# Shaping a minibinder against an archaeal protein kinase

Our starting design is a helical minibinder of 68 residues, set against a non-specific serine/threonine protein kinase from a Thermoproteota archaeon.

The target sequence, possibly a single domain: MERLIASGAEAKIYETEFFGIPAIKKVRIEKKYRTTQLDVFLRKKRTSKEVRALHRAKKFGVPCPSVLDVHDYEIIMEKVEGISLRDSLIELSEEELAIISNRLGGIVGKLHKAGLVHNDLTGVNFILMGKERICLIDFGLVEFSEDCEDRAVDLHVFKQSVGAIDPRRRDFIVEKFLEGYRKELGEGAEEIISRLHAIERRGRYKVR

The starting binder: MTKDEARARMNELLEERMDENGIPEENREKLRKLADRYIDRVWGHIDAEEQNEPSLRFVVKLFVKGFQ

A model of the two together, with the target as the first chain:
């Protein structure tokens, strides 16, 4: 039995069970402004790319859902149980925040080392399982890229997201995040961080 | 490696890992079905250069860990 639990512009998310495993089914939504042939092709291609990315990320040590099944525009993956960073971040003590932020940086470092950019590193896409484990979800916007600009944009999205959730502690979170990121990615991290600062200088025209 | 070769090798690796981790028989049957389904439905979506033995070992490790 499957049950709809979220619906967005690109996909519907169902809770289900697969061979006794609690699971999530993601179904990409038809876009009627496309021809049928183009729509089917694009949805299948994007579904396949998401599966490729999840497999590669997992192999490189990124905590993310295991893919259990794929059919056309549908992915079945393990259900990740926990509370999103968006909902849990503010409740973390300073000590917990330092540890979690550093781990988040390490996760993104592994992701980038795998040649992946997530493009949606927001608080809703990091799931805290208790206060010990973190899982990165929703690879729907993922790209295969080692480009410095693309990696810096990934970090920018994260910084903007935590700034919206916890503005008072944003700089602390980002500091600890970047410590973990540097440690994991190693060489090249400073170029990416420099590009992040350059992006932020360009973006400061935006509404406050 | 061909899909048939991948299935055969995955099944060998799965049996070894289930033995090593003392997986109960009721969960072994689920794992065997999961592995066959994975080869049928997921394996073809993985990049060709990663359709290899290290990837099979990685997936088997993940599946068995999930049933402990």
């Amino acid at each position: 039995m499957e049950r709809l639990i979220a619906s967005g512009a690109e996909a519907k998310i169902y809770e289900t069970e697969f061979f006794g495993i609690p699971a999530i089914k993601k179904v990409r939504i038809e876009k009627k402004y496309r021809t049928t042939q183009l729509d089917v092709f694009l949805r299948k291609k994007r579904t396949s790319k998401e599966v490729r990315a999840l497999h590669r990320a997992k192999k490189f040590g990124v905590p993310c859902p295991s893919v259990l099944d794929v059919h056309d525009y549908e992915i079945i993956m393990e259900k990740v149980e926990g509370i999103s960073l968006r909902d849990s971040l503010i409740e973390l003590s300073e000590e917990e925040l330092a540890i979690i932020s550093n781990r988040l940086g390490g996760i993104v470092g592994k992701l980038h080392k795998a040649g992946l950019v997530h493009n949606d590193l927001t608080g809703v896409n990091f799931i805290l399982m208790g206060k010990e484990r973190i899982c990165l979800i929703d690879f729907g916007l993922v790209e295969f890229s080692e480009d410095c600009e693309d990696r810096a944009v990934d970090l920018h999205v994260f910084k903007q997201s935590v700034g919206a959730i916890d503005p008072r502690r944003r700089d602390f979170i980002v500091e600890k995040f970047l410590e973990g990121y540097r440690k994991e990615l190693g060489e090249g991290a400073e170029e990416i961080i420099s590009r992040l600062h350059a992006i932020e200088r360009r973006g400061r025209y935006k509404v406050r | 490696m061909t899909k048939d070769e991948a299935r055969a090798r995955m099944n060998e690796l799965l049996e070894e890992r289930m033995d090593e981790n003392g997986i109960p028989e009721e969960n072994r049957e689920k794992l065997r079905k999961l592995a066959d389904r994975y080869i049928d439905r997921v394996w073809g979506h993985i990049d060709a250069e990663e359709q290899n033995e290290p990837s099979l070992r990685f997936v088997v490790k993940l599946f068995v860990k999930g049933f402990q």

All structures here are predicted, and every effect on binding is computed from their interfaces rather than measured. Residues belong to the binder unless marked as the target's.

Helix 2 supplies much of the interface. Lys33 and Leu34 rest on target Phe19 and Phe18, Arg37 and Arg41 form salt bridges with target Asp69, Val42 lies against the same stretch, and His45 hydrogen-bonds to target Ser48. In the following loop, Ile46, Asp47 and Glu50 meet His55, Arg52 and Arg56 on a basic target helix. Helix 3 reaches target Lys58, Lys59 and Ile21.

Each variant is built on and compared with the baseline, the best design so far.

## 1. Lysine 33 to tryptophan, leucine 34 to isoleucine

A note on this pair: predicted binding stays about level, so the baseline stands. In helix 2, Trp33 rests on target Phe19 as lysine did, and Ile34 adds that ring to its contacts. Losses elsewhere, including Phe67 against target Ile21, may offset the addition.

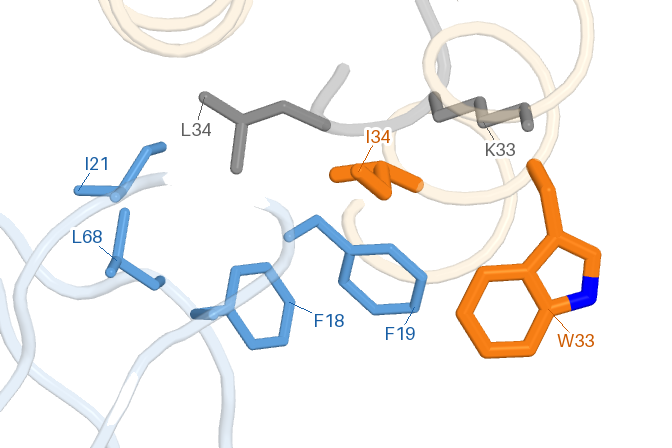
Lysine 33 to tryptophan and leucine 34 to isoleucine, old side chains gray and new ones orange, with target residues including Phe18 and Phe19 in blue. Here and below, any dashes link polar atoms that lie close in one sampled model; the text counts only contacts that most of the models share.

## 2. Valine 42 to threonine, histidine 45 to tyrosine

When it comes to these helix 2 substitutions, modelled binding gets worse. Threonine puts a hydroxyl where valine met target Val67 and Val70, and tyrosine enlarges the ring beside target Ser48. Either could interfere, but the variant cannot be placed reliably enough to tell.

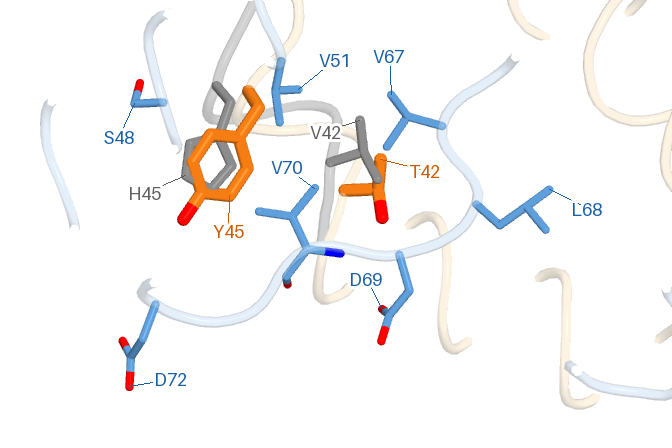
Valine 42 to threonine and histidine 45 to tyrosine, with target Ser48, Val67 and Val70.

## 3. Tyrosine 38 to glutamate, arginine 41 to glutamine, phenylalanine 58 to histidine

What this trio produces is far weaker predicted binding, with no dependable docking arrangement. Helix 2 loses a positive charge and gains a negative one, plausibly a poor match for target Asp69. Helix 3 also gives up the phenyl ring that lay against target Lys58 and Lys59.

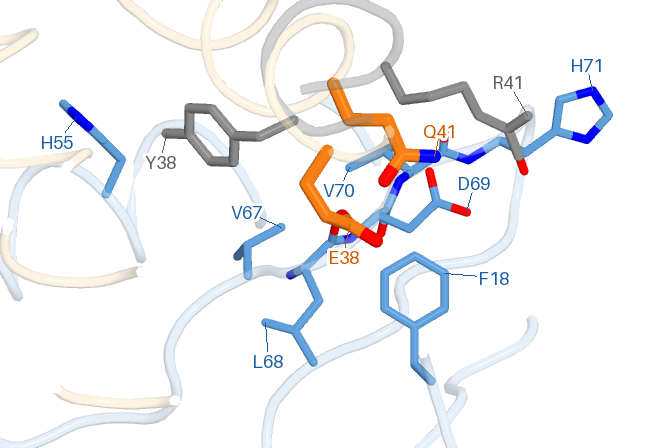
Tyrosine 38 to glutamate and arginine 41 to glutamine, overlaid on the baseline pose near target Val67 and Asp69.

## 4. Arginine 41 to leucine, histidine 45 to arginine

This variant is predicted to lose a great deal of affinity. It replaces the polar partners of target Asp69 and Ser48 together, which may unseat helix 2, though its position is too uncertain to show new contacts.

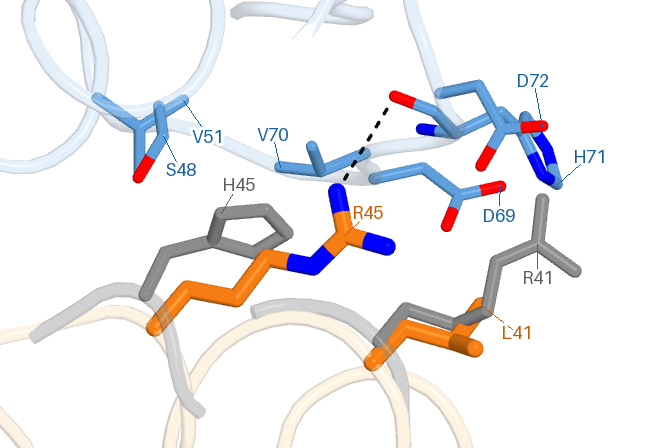
Arginine 41 to leucine and histidine 45 to arginine, with target Ser48, Asp69 and His71.

## 5. Glutamate 50 to aspartate, glutamine 51 to methionine

Introduce these loop substitutions and you get a large improvement in computed binding. Glu50 paired only with target Arg56, whereas the shorter Asp50 forms salt bridges with both target Arg56 and Lys59. Met51 grazes target His55, where glutamine had no steady partner, and the Glu49 backbone gains a hydrogen bond to target Lys59. The loop seems to fit the basic helix better, although neither substitution can claim sole credit. Both enter the baseline.

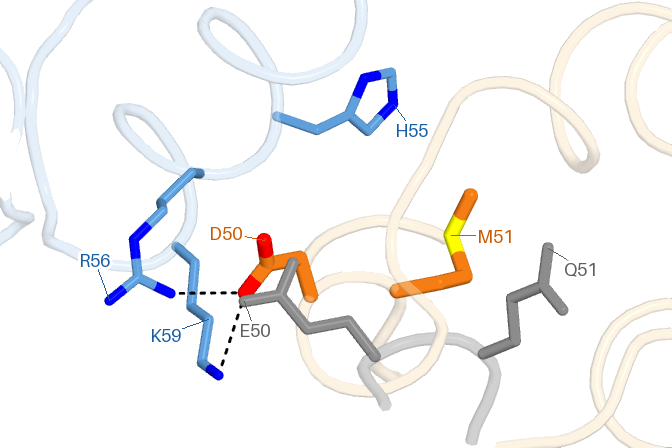
Glutamate 50 to aspartate and glutamine 51 to methionine, with target His55, Arg56 and Lys59.

## 6. Tyrosine 38 to tryptophan, valine 59 to arginine

Note that predicted binding goes down sharply here. Tyr38 only skimmed the target, while Trp38 hydrogen-bonds to the backbone of target Val67 and leans on target Leu68. However, Arg59 brings a long, charged side chain to helix 3 without finding a firm partner, and the loop loses its salt bridge to target Arg56 and backbone bond to target Lys59. Those costs may outweigh the gain.

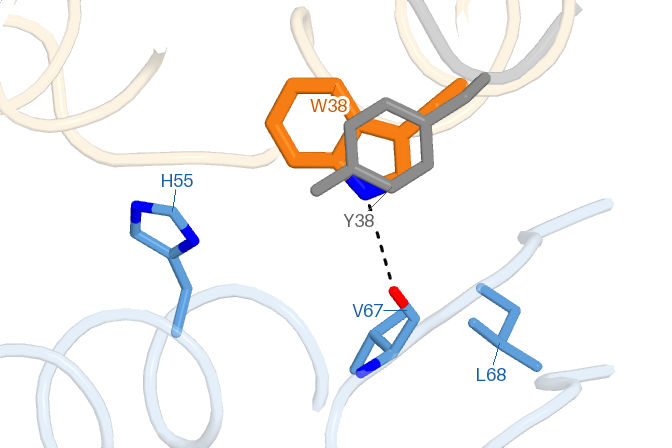
Tyrosine 38 to tryptophan, with target His55, Val67 and Leu68.

## 7. Isoleucine 46 to methionine, phenylalanine 67 to valine

Now, with this pair, modelled binding gets worse. Met46 keeps the loop's contact with target His55, but the small Val67 scarcely reaches target Phe19, and Phe63 leaves target Leu68. Thinner hydrophobic packing along helix 3 is a likely reason.

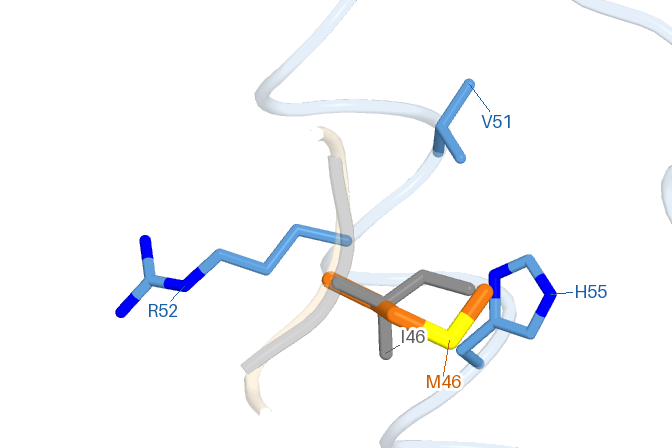
Isoleucine 46 to methionine, with target Val51, Arg52 and His55.

## 8. Arginine 41 to asparagine, valine 42 to tryptophan, phenylalanine 63 to isoleucine

What these produce is much weaker computed binding and no trustworthy pose. Asparagine cannot keep the salt bridge to target Asp69, tryptophan may crowd valine's place beside target Val67, and isoleucine removes the ring that covered target Ile21 and Leu68.

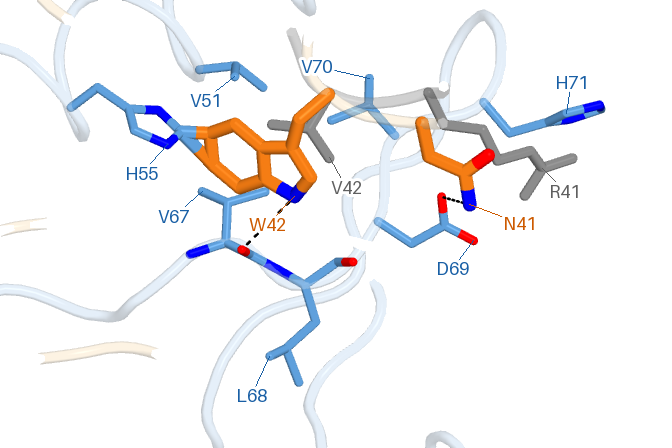
Arginine 41 to asparagine and valine 42 to tryptophan, with target Val67, Asp69 and His71.

## 9. Arginine 37 to histidine, histidine 45 to tyrosine, aspartate 50 to glutamine

The variant loses much of its predicted affinity. His37 reduces a salt bridge with target Asp69 to a hydrogen bond, Tyr45 bonds to the backbone of target Asp72 instead of target Ser48, and neutral Gln50 forfeits the bridges to target Arg56 and Lys59. Poorer charge pairing probably contributes.

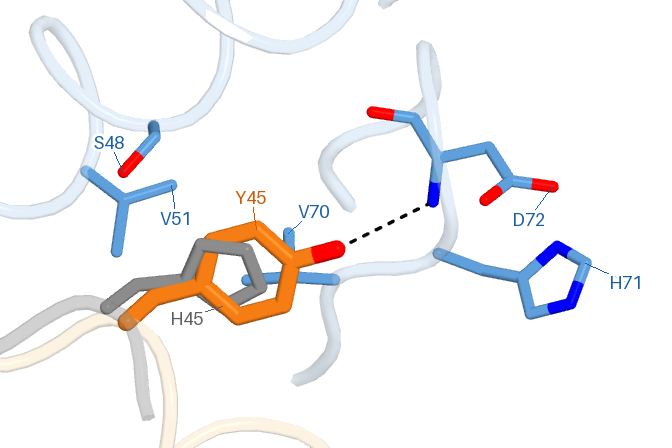
Histidine 45 to tyrosine, with target Ser48, Val70 and Asp72.

## 10. Tyrosine 38 to tryptophan, phenylalanine 58 to aspartate

Make these substitutions and you get a large rise in predicted binding. Trp38 again engages the target's Val67 backbone and Leu68. On helix 3, Phe58 lay against target Ser66, whereas Asp58 forms a salt bridge with target Lys58. Asn52 gains a bond to the backbone of target His55, although Asp50 releases target Lys59.

Both substitutions carry forward. Since Trp38 makes the same contacts in variant 6, Arg59 looks the likelier problem there.

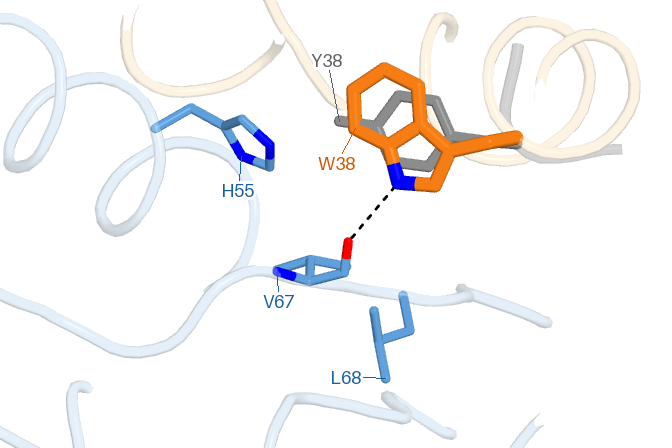
Tyrosine 38 to tryptophan, beside target His55, Val67 and Leu68.

## 11. Valine 59 to alanine, phenylalanine 63 to methionine

A note on these helix 3 substitutions: computed binding stays roughly put, and neither is kept. Position 59 remains marginal, while Met63 gives up the ring's packing on target Phe18, Ile21 and Leu68. Met51 settles onto target His55, perhaps compensating.

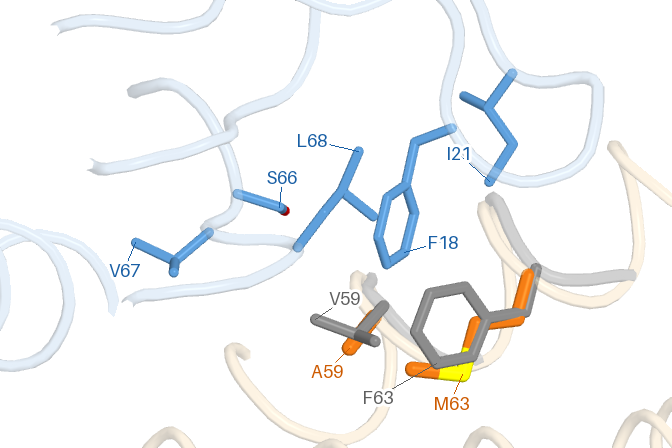
Valine 59 to alanine and phenylalanine 63 to methionine, with target Ile21, Ser66 and Leu68.

## 12. Glutamate 16 to lysine, asparagine 21 to valine, tryptophan 43 to phenylalanine

When it comes to this trio, predicted binding gets better, giving a new baseline. Positions 16 and 21 in helix 1 and 43 in helix 2 have no steady target contact before or after. Ile46 and Asp50 gain packing on target Arg52 while other contacts lapse, so the interface offers no clear explanation.

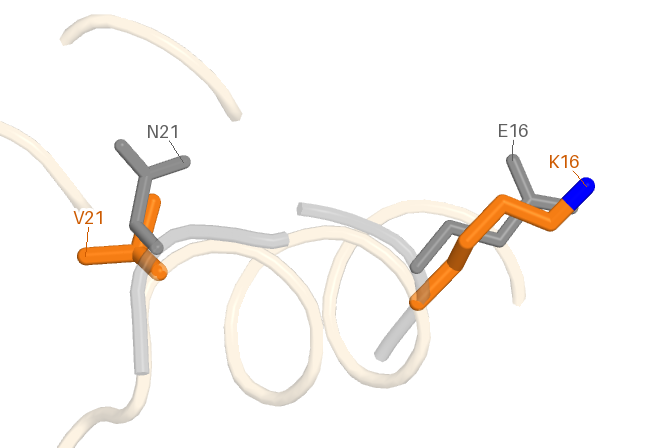
Glutamate 16 to lysine and asparagine 21 to valine, with no target residue near enough to draw.

## 13. Tryptophan 38 to tyrosine, valine 42 to isoleucine

What this pair produces is essentially unaltered modelled binding, so the baseline stays. Tyr38 trades tryptophan's contacts for a hydrogen bond to target His55, and Ile42 reaches target His55 and Val67 more fully than valine. The changes along helix 2 may cancel.

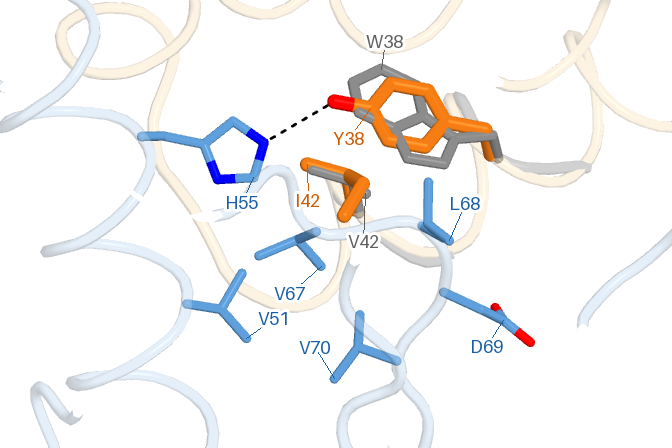
Tryptophan 38 to tyrosine and valine 42 to isoleucine, with target His55, Val67 and Leu68.

## 14. Histidine 45 to tyrosine, asparagine 52 to aspartate

This variant loses predicted affinity. Tyr45 still lies against target Ser48 but lacks histidine's hydrogen bond, and Asp52 drops the loop's bond to the backbone of target His55. Either loss could matter; aspartate, unlike asparagine, has no side-chain donor to offer.

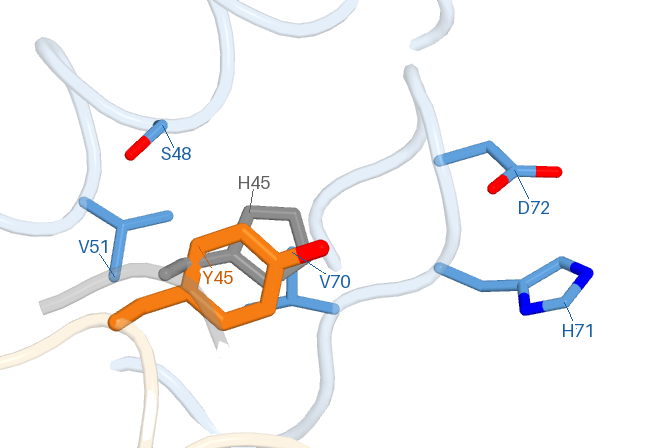
Histidine 45 to tyrosine, with target Ser48, Val51 and Val70.

## 15. Isoleucine 46 to tryptophan, leucine 62 to lysine

Introduce these and you get a steep decline in computed binding. In the loop, Trp46 keeps target His55 but loses target Val51 and Arg52. On helix 3, Lys62 gains a salt bridge to target Glu78, yet abandons target Ile21 and Leu68 and approaches the like charge of target Lys58. The new bridge apparently cannot repay these costs.

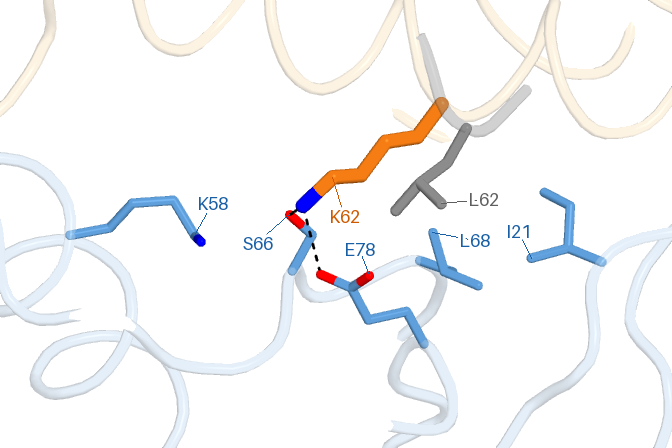
Leucine 62 to lysine, with target Ile21, Lys58, Leu68 and Glu78.

## 16. Arginine 37 to valine, tryptophan 38 to valine, glycine 66 to valine

Note that predicted binding goes down with these valines. Val38 meets target Phe18 and Leu68, and Val66 on helix 3 meets target Ile21. But position 37 loses its salt bridge to target Asp69, and position 38 its bond to target Val67, suggesting that nonpolar contact is a poor replacement here.

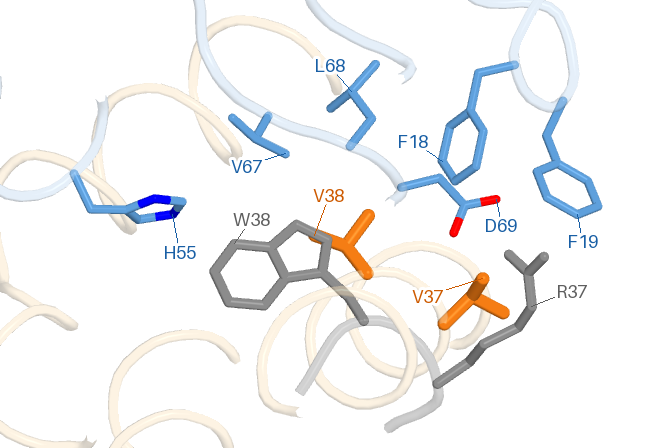
Arginine 37 to valine and tryptophan 38 to valine, with target Phe18, Val67 and Asp69.

## 17. Arginine 41 to methionine, isoleucine 46 to valine, glutamate 49 to methionine

Now, with these three, modelled binding stays about where it was, and none is kept. Met41 loses the salt bridge but lies along target Asp69 and Val70, so this charge appears dispensable here. Val46 retains target Val51 and His55, and Met49 preserves the bond to target Lys59, which uses the binder's backbone.

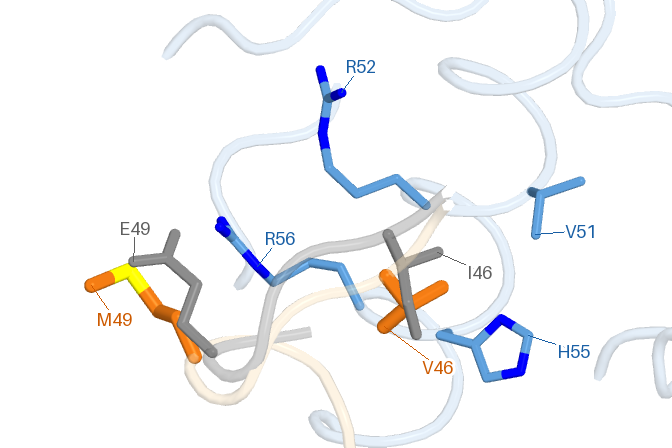
Isoleucine 46 to valine and glutamate 49 to methionine, with target Val51, Arg52 and His55.

## 18. Arginine 41 to lysine, histidine 45 to lysine, isoleucine 46 to glycine

What this set produces is far weaker predicted binding, without a reliable placement. Lys41 conserves charge, but Lys45 replaces the ring that bonded to target Ser48. Glycine removes the side chain that met target Val51, Arg52 and His55, and may loosen the loop.

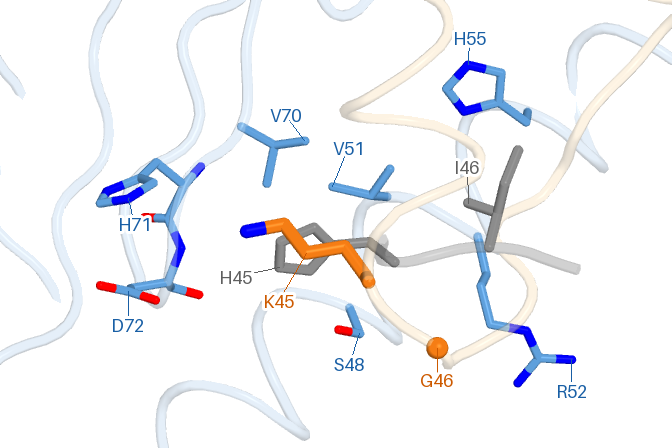
Histidine 45 to lysine and isoleucine 46 to glycine, overlaid on the baseline pose near target Ser48, Val51 and His55.

## What this target wants from a binder

The best design is variant 12, which includes the substitutions of variants 5 and 10. Its interface is confidently modelled, and it is predicted to bind far better than the start.

Its sequence: MTKDEARARMNELLEKRMDEVGIPEENREKLRKLADRWIDRVFGHIDAEDMNEPSLRDVVKLFVKGFQ

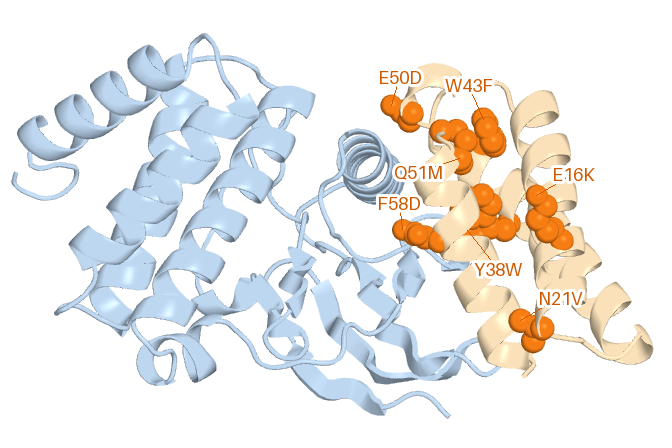
The final complex, target pale blue and binder pale orange, with side chains that differ from the start as orange spheres.

Along helix 2, the predictions favor Arg37 opposite target Asp69, an aromatic hydrogen-bond donor at 38, a long arginine or methionine at 41, valine or isoleucine at 42, and His45 beside target Ser48.

Against the target's basic helix, they favor short acidic side chains at 50 and 58, Asn52 for its bond to the target backbone, and a compact, branched hydrophobe at 46, with Met51 alongside. Leu34, Leu62 and Phe67 suit the target's nonpolar patch of Phe18, Phe19, Ile21 and Leu68, while position 63 appears to accept phenylalanine or methionine.

The predictions disfavor variants that replace His45, put tryptophan at 42 or 46, strip position 46 to glycine, or add positive charge at 59 or 62. Because substitutions always come in groups here, each single-position preference remains an inference.